Client: The target is bacterial ribonuclease H, with this sequence: MTTNNQITIYTDGSCTGNPGPGGYAAIICEGDCERTITGSETETTNNRMELSAAIAAFKALDQSKSSVRVVTDSQYLSKGMTTWISDWKAKGWRGSSGKAVKNADLWRELDELSAQHDVSWEWVRGHSGNELNERVHALAMRANGVGSSS

The starting minibinder is: QNYSPMQRSALAYYEVLRRAARRDGLKPTTPAYERLEAIERRVRDWPGPLKQEIFEELDQVSKALRTAAERLAERAAQ

A model of the two together, with the target as the first chain:
């Protein structure tokens, strides 16, 4: 039996206000094992927290190439990685206005980290009953509202 | 109407969120619901290439709608 090195990652971000305090979370599933990652920022945005969740998850993976499935309730994240990123890279990370692509710093980092793996991006609607998306959302909300670091 | 693929994708997302908001019992006067409707009008009336920022706005509204729905459900349970 050949075991695929399949990893499933659930990510979510939370932010009170825009900008404002935020939190992020990821749940990394590999086989029967499950790991959680959380973090927070005092002045951030929802989209930066969505990106940060994915970045933190990829940083926690081994360097060896894996098959990775990322599940997110953010169409910004999923479309960015599946549809927009090739054009951004080809145009030197500048948008149609001539300004840098918003959050280019985090997009570049995510692109570099994820490129070491075979990654697919799956969108699910938030509040749709997906158990792990509900759990990662609760973790992100808790990280956002906690006065102590987790 | 001859909507671009990006406009069609944004309108499909809008429709998913609108149906969920109605199913959850949110009133159209809910601030997040009003933001959703304003986004829909901007997407339909966009005079040129639709900007990718619409998806970050829809994601934000999605989370705001989720928060509103959770609060409504909590009050109904009390």
């Amino acid at each position: 039996m050949t075991t695929n090195n399949q990893i499933t990652i659930y990510t979510d971000g939370s932010c009170t206000g825009n900008p404002g305090p935020g939190g992020y979370a990821a749940i990394i599933c590999e086989g029967d094992c499950e790991r959680t990652i959380t973090g927070s920022e005092t002045e951030t945005t929802n989209n930066r927290m969505e990106l940060s969740a994915a970045i933190a998850a990829f940083k926690a993976l081994d360097q060896s190439k894996s098959s990775v499935r990322v599940v997110t309730d953010s169409q910004y994240l999923s479309k960015g990685m599946t549809t927009w990123i090739s054009d951004w890279k080809a145009k030197g990370w500048r948008g149609s206005s001539g300004k840098a692509v918003k959050n280019a710093d985090l997009w570049r980092e995510l692109d570099e980290l994820s490129a070491q793996h075979d990654v697919s991006w799956e969108w699910v609607r938030g509040h749709s009953g997906n158990e792990l998306n509900e759990r990662v959302h609760a973790l992100a909300m808790r990280a956002n509202g906690v006065g102590s670091s987790s | 109407q001859n909507y671009s693929p990006m406009q069609r994708s944004a309108l499909a997302y809008y429709e998913v969120l609108r149906r969920a908001a109605r199913r959850d019992g949110l009133k159209p006067t809910t601030p997040a619901y009003e933001r959703l409707e304003a986004i829909e009008r901007r997407v339909r009336d966009w005079p040129g290439p639709l900007k990718q920022e619409i998806f970050e706005e829809l994601d934000q509204v999605s989370k705001a709608l989720r928060t509103a729905a959770e609060r409504l459900a909590e009050r109904a349970a009390q």

Consultant: Every structure and outcome here is predicted, not measured.

Client: What does the first trial, the binder mutation p.Arg66Glu, do?

Consultant: It is predicted to bind worse. Arg66, in helix 3, forms salt bridges with target Asp73 and Glu134 and contacts His127 and His137. Glutamate would probably repel those acids, though the variant has no reliable placement.

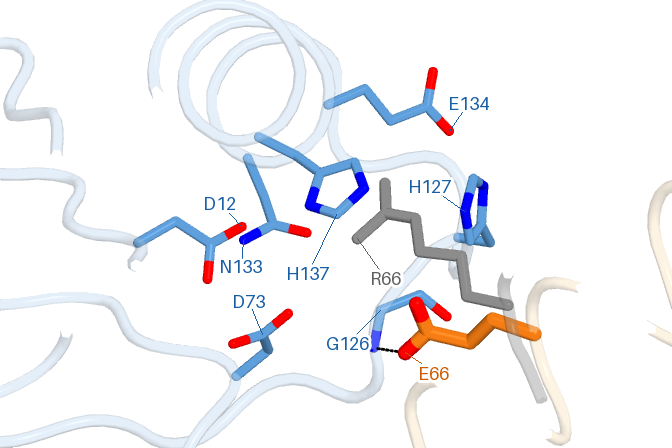
The p.Arg66Glu site, old side chain gray and new orange, with target residues including Asp73, Glu134 and His137 in blue. Throughout, dashed lines are the polar contacts of just the one model drawn; some don't hold up in repeat predictions, and the text doesn't count them.

Client: And p.Asp59Tyr, in the same helix?

Consultant: It is predicted to be very harmful. Asp59 hydrogen-bonds to target Ser74 and the backbone of Gln75 and Tyr76. No convincing complex emerges with tyrosine, whose ring may be too bulky for this polar spot.

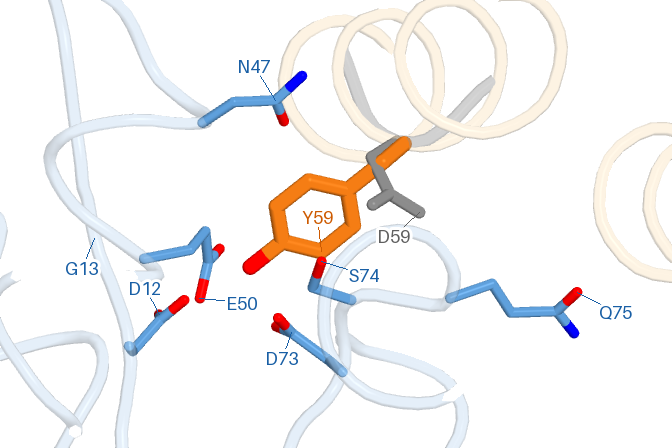
The p.Asp59Tyr variant overlaid on the earlier pose, near target Ser74 and Gln75.

Client: What about p.Gln52Pro?

Consultant: This is predicted to bind better and becomes the best design so far. Gln52 lies against target Trp84 and Trp88, hydrogen-bonding to the latter, whereas proline keeps only Trp84. The contacts do not explain the gain, but proline may stabilize the start of helix 3.

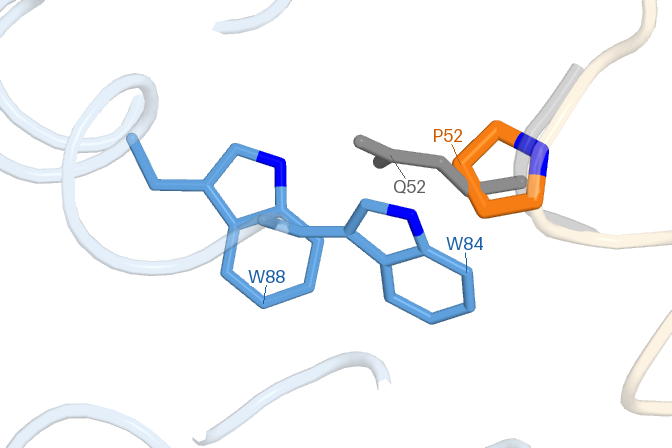
The p.Gln52Pro site with target Trp84 and Trp88.

Client: With Pro52 in place, how does p.Glu56Thr fare?

Consultant: It is predicted to bind far worse. Glu56, in helix 3, hydrogen-bonds to target Asn47, touches Tyr76 and pairs with Lys102. The variant's position is uncertain, but short, neutral threonine probably lacks the necessary reach and charge.

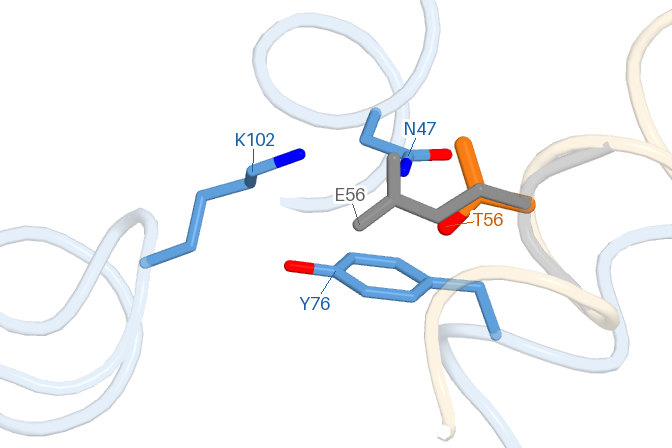
The p.Glu56Thr variant overlaid on the earlier pose, with target Asn47, Tyr76 and Lys102.

Client: And next door, p.Phe55Ser?

Consultant: That mutation is predicted to be very harmful. Phe55 rests against target Lys79 and Trp84, and the serine variant cannot be placed reliably. A small hydroxyl side chain presumably cannot replace the ring's nonpolar surface.

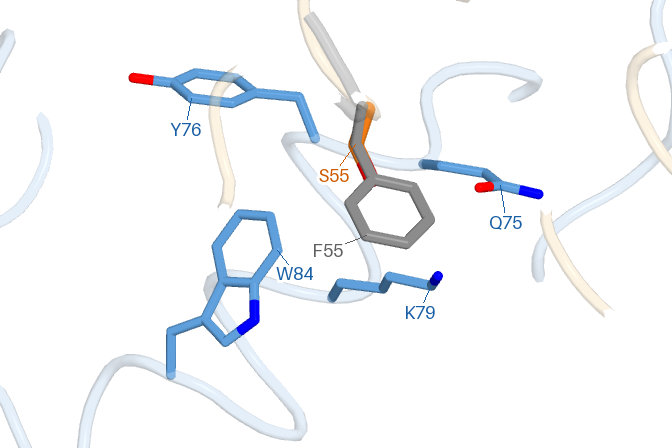
The p.Phe55Ser site with target Lys79 and Trp84.

Client: What if p.Glu34Gln and p.Gln60Asn come together?

Consultant: The pair is predicted to be helpful, and both carry forward. Position 34, in helix 2, has no lasting target contact either way. In helix 3, Gln60 grazes target Asn18, while Asn60 also brushes Asn46 and Asn47. Binder Pro52 gains contact with target Trp88, but neither mutation can be credited alone.

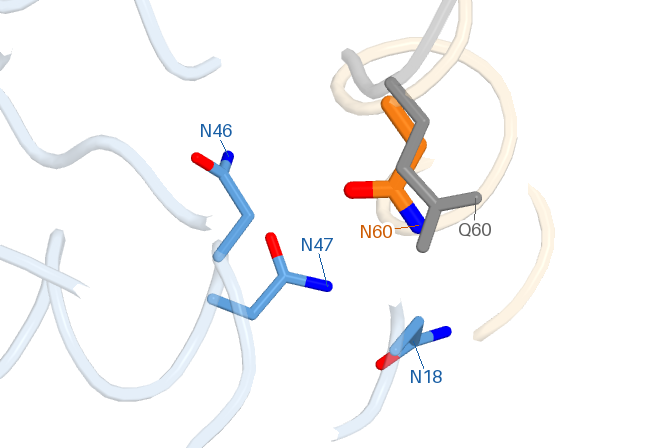
The p.Gln60Asn site with target Asn18, Asn46 and Asn47.

Client: How about p.Glu56Ser with p.Lys63Tyr?

Consultant: This variant is predicted to bind far worse than the best design so far, and its placement is unresolved. Lys63, in helix 3, forms salt bridges with target Asp12, Glu50 and Asp73, which neutral tyrosine cannot do. Serine may also fall short of target Asn47, so either mutation could be responsible.

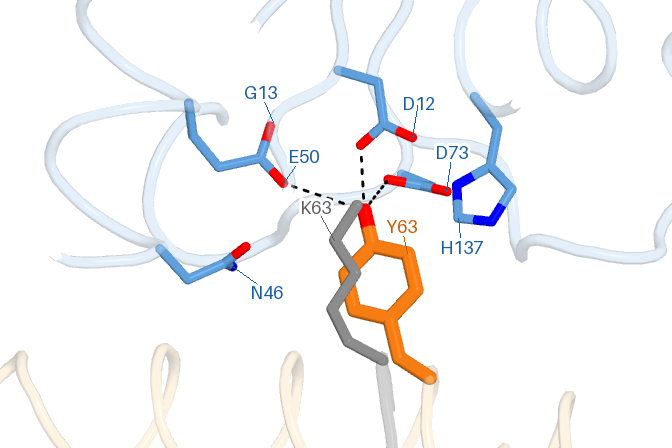
The p.Lys63Tyr site with target Asp12, Glu50 and Asp73.

Client: What comes of p.Lys51Pro?

Consultant: It is predicted to bind better and is kept. Lys51, in the loop before helix 3, only skims target Ser96. Proline makes no steady contact, and binder Arg66 loses its contact with target Gly126. A stiffer loop might explain the benefit, since the contacts do not.

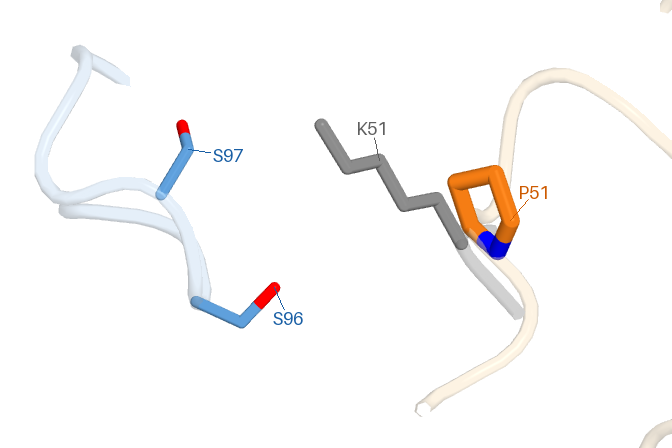
The p.Lys51Pro site with target Ser96 and Ser97.

Client: In helix 1, what does p.Tyr13Gln do?

Consultant: It is predicted to be very harmful. Tyr13 lies against target Gln75 and Trp123, and with glutamine no dependable complex appears. A flexible amide is probably a poor substitute for a ring beside tryptophan.

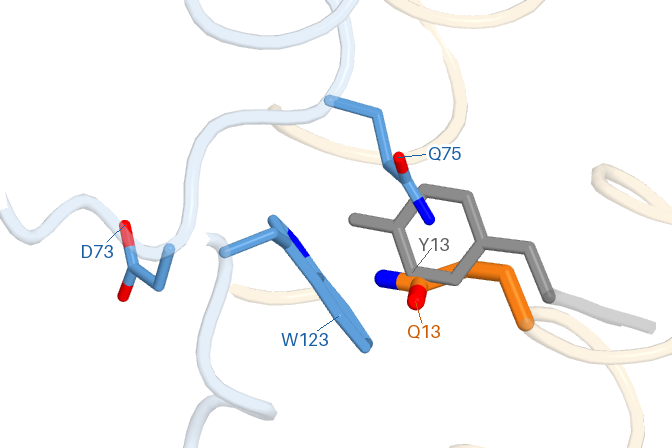
The p.Tyr13Gln site with target Gln75 and Trp123.

Client: And p.Pro31Ala, in helix 2?

Consultant: The mutation is predicted to be harmless, but offers no clear gain and is not kept. Neither residue steadily touches the target, which fits that outcome.

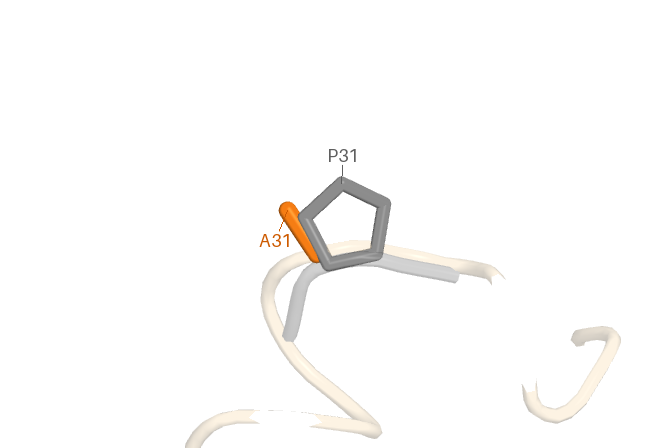
The p.Pro31Ala site, with no target residue close enough to draw.

Client: What about p.Tyr13Leu together with p.Lys63Arg?

Consultant: The combination is predicted to bind worse. Leucine still meets target Gln75 and Trp123. Arginine touches target Asn46 but loses lysine's salt bridges and its hydrogen bond to the Gly13 backbone, so positive charge alone may not ensure a fit. Binder Asp59 and Arg66 also lose bonds to target Ser74 and Glu134, respectively. The two mutations' effects cannot be separated.

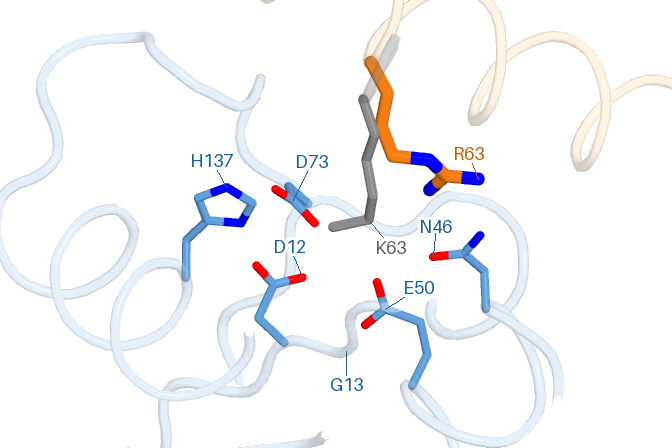
The p.Lys63Arg site with target Asp12, Asn46, Glu50 and Asp73.

Client: And p.Tyr13Thr with p.Asp59Gln?

Consultant: Together they are predicted to be very harmful. Threonine hydrogen-bonds to target Gln75 and touches Trp123. Gln59 bonds to target Glu50 instead of Ser74 and the neighboring backbone, while binder Glu56 loses target Asn47. The longer glutamine may disturb this polar network, though threonine could contribute too.

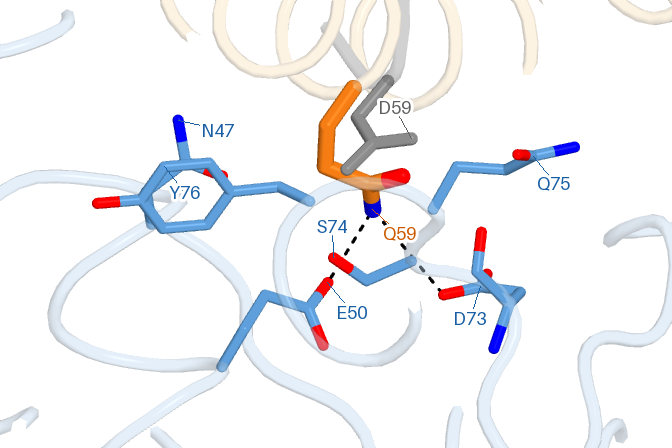
The p.Asp59Gln site with target Glu50, Ser74, Gln75 and Tyr76.

Client: How does p.Val16Glu compare?

Consultant: It is predicted to bind about equally well, so valine stays. Both residues contact target Arg125 from helix 1, and glutamate adds a salt bridge to it. The cost of drawing those charges away from water may cancel the attraction.

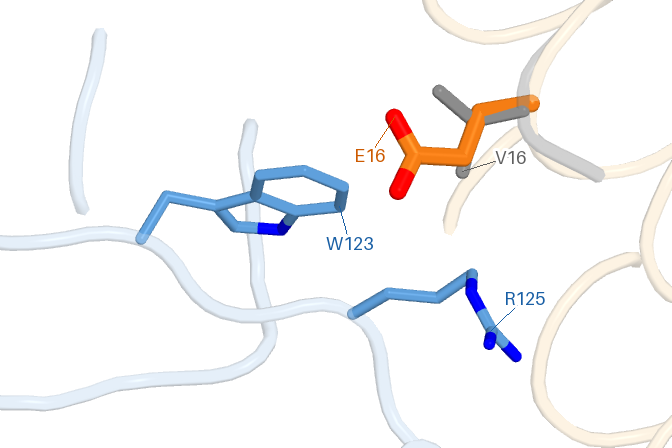
The p.Val16Glu site with target Trp123 and Arg125.

Client: What happens with p.Phe55Glu?

Consultant: That variant is predicted to bind far worse. Glutamate could in principle pair with target Lys79, yet no trustworthy arrangement results. As with serine, losing the ring against target Lys79 and Trp84 is the likely cause.

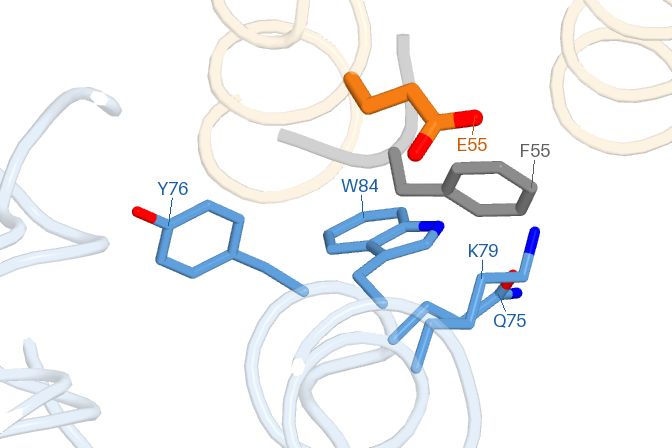
The p.Phe55Glu site with target Lys79 and Trp84.

Client: What of p.Pro52Leu plus p.Arg66Tyr?

Consultant: This pair is predicted to be very harmful. Leucine reaches target Trp88 as well as Trp84, but lacks proline's rigidity. Tyrosine keeps target His127 while losing His137 and the Glu134 salt bridge. Either mutation, or both, could account for the drop.

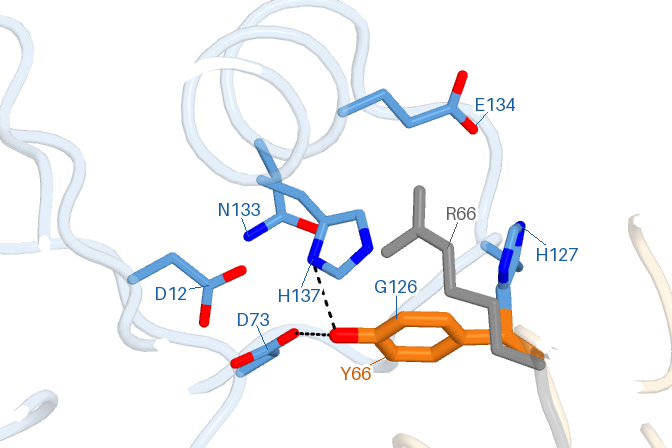
The p.Arg66Tyr site with target His127, Glu134 and His137.

Client: And p.Glu53Gln with p.Glu56Tyr?

Consultant: The variant is predicted to bind far worse, with no clear binding arrangement. Glu53, in helix 3, only brushes target Lys102, whereas Glu56 pairs with it and bonds to target Asn47. That makes position 56 the likelier cause, though this trial does not isolate it.

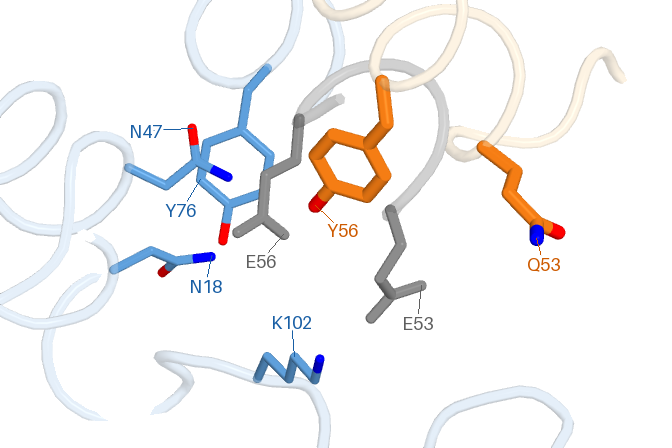
The p.Glu56Tyr and p.Glu53Gln sites with target Asn47, Tyr76 and Lys102.

Client: How does p.Tyr13Asp fare?

Consultant: It is predicted to be very harmful. Aspartate hydrogen-bonds to target Gln75 but loses Trp123. The new bond apparently cannot repay the lost aromatic contact, and a negative charge near target Asp73 may add a penalty.

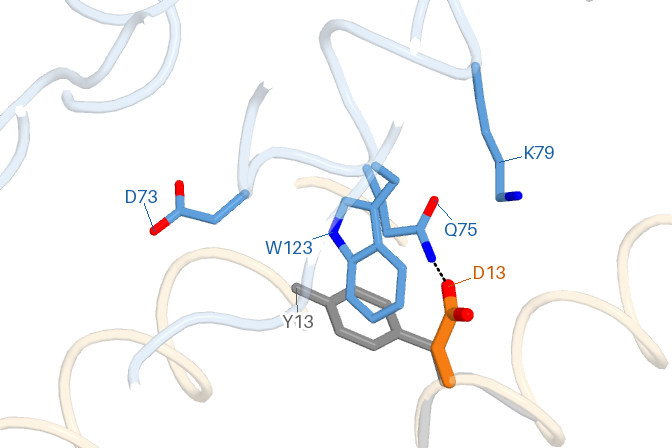
The p.Tyr13Asp site with target Asp73, Gln75 and Trp123.

Client: What about p.Tyr13Thr alone?

Consultant: It is predicted to bind worse. Threonine retains target Gln75 and Trp123 and adds a hydrogen bond to the former, but binder Lys63 loses its salt bridge with target Asp73. Threonine's methyl group may preserve some nonpolar contact that glutamine and aspartate cannot. The larger drop alongside p.Asp59Gln suggests that mutation does harm of its own.

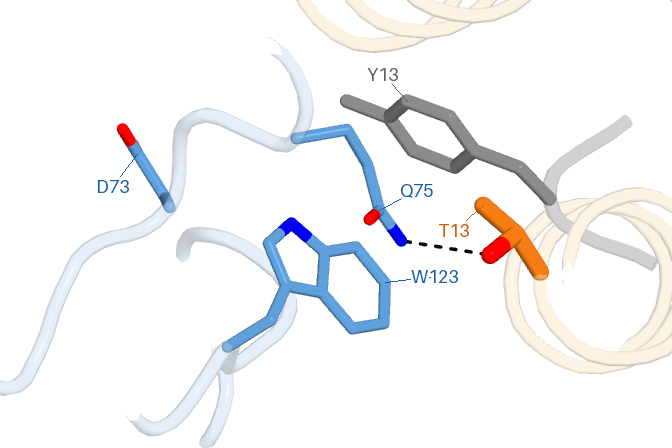
The p.Tyr13Thr site with target Asp73, Gln75 and Trp123.

Client: And p.Glu56His?

Consultant: This is predicted to bind far worse. The complex is uncertain, but histidine cannot reproduce glutamate's salt bridge with target Lys102 and may miss Asn47. Every variant replacing Glu56 fares poorly, suggesting that charge and reach matter here.

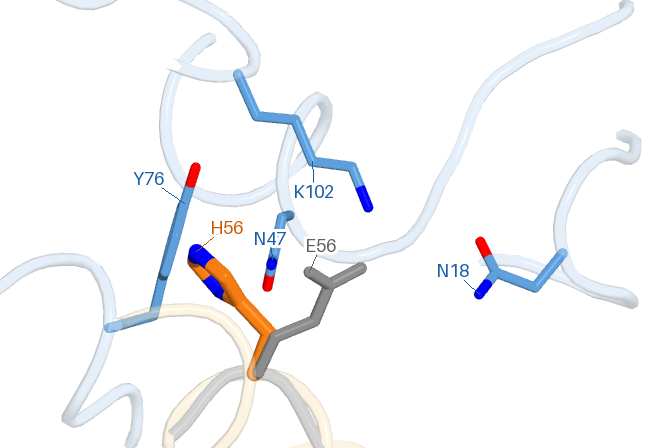
The p.Glu56His variant overlaid on the earlier pose, with target Asn47, Tyr76 and Lys102.

Client: Which design is best overall?

Consultant: The one carrying p.Glu34Gln, p.Lys51Pro, p.Gln52Pro and p.Gln60Asn is predicted to bind far better than the start, with a confidently modelled interface. Its sequence is: QNYSPMQRSALAYYEVLRRAARRDGLKPTTPAYQRLEAIERRVRDWPGPLPPEIFEELDNVSKALRTAAERLAERAAQ

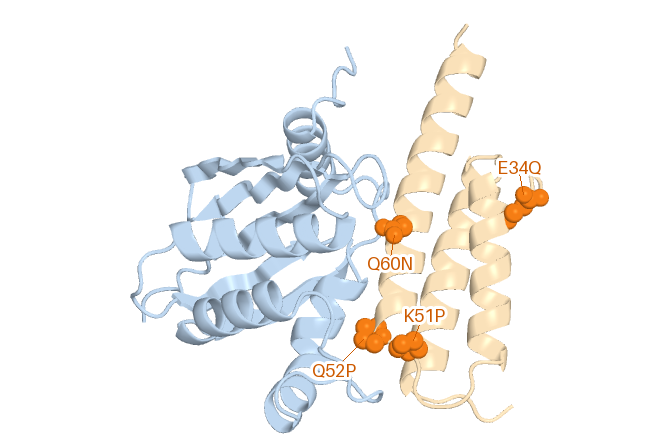
The whole final complex, target pale blue and binder pale orange, with side chains that differ from the start as orange spheres.

Client: So what does this target want from a binder?

Consultant: The predictions favor an interface carried by helix 3, supported by helix 1. Binder Lys63 and Arg66 supply positive charge, the first to target Asp12, Glu50 and Asp73, the second to target Glu134. A short acid at binder position 59 suits target Ser74 and the adjacent backbone, while a longer one at 56 reaches target Asn47 and Lys102. Aromatic rings are favored at binder position 13, against target Gln75 and Trp123, and at 55, against target Lys79 and Trp84.

Within the binder, the predictions also favor prolines at 51 and 52, and Gln34 with Asn60 as a pair, while tolerating Glu16 and Ala31. They argue against trading the rings for polar side chains, reversing the charge at 66, enlarging Asp59 or replacing Glu56. Even arginine at 63 deserves caution, and an extra hydrogen bond or salt bridge does not by itself mean better predicted binding.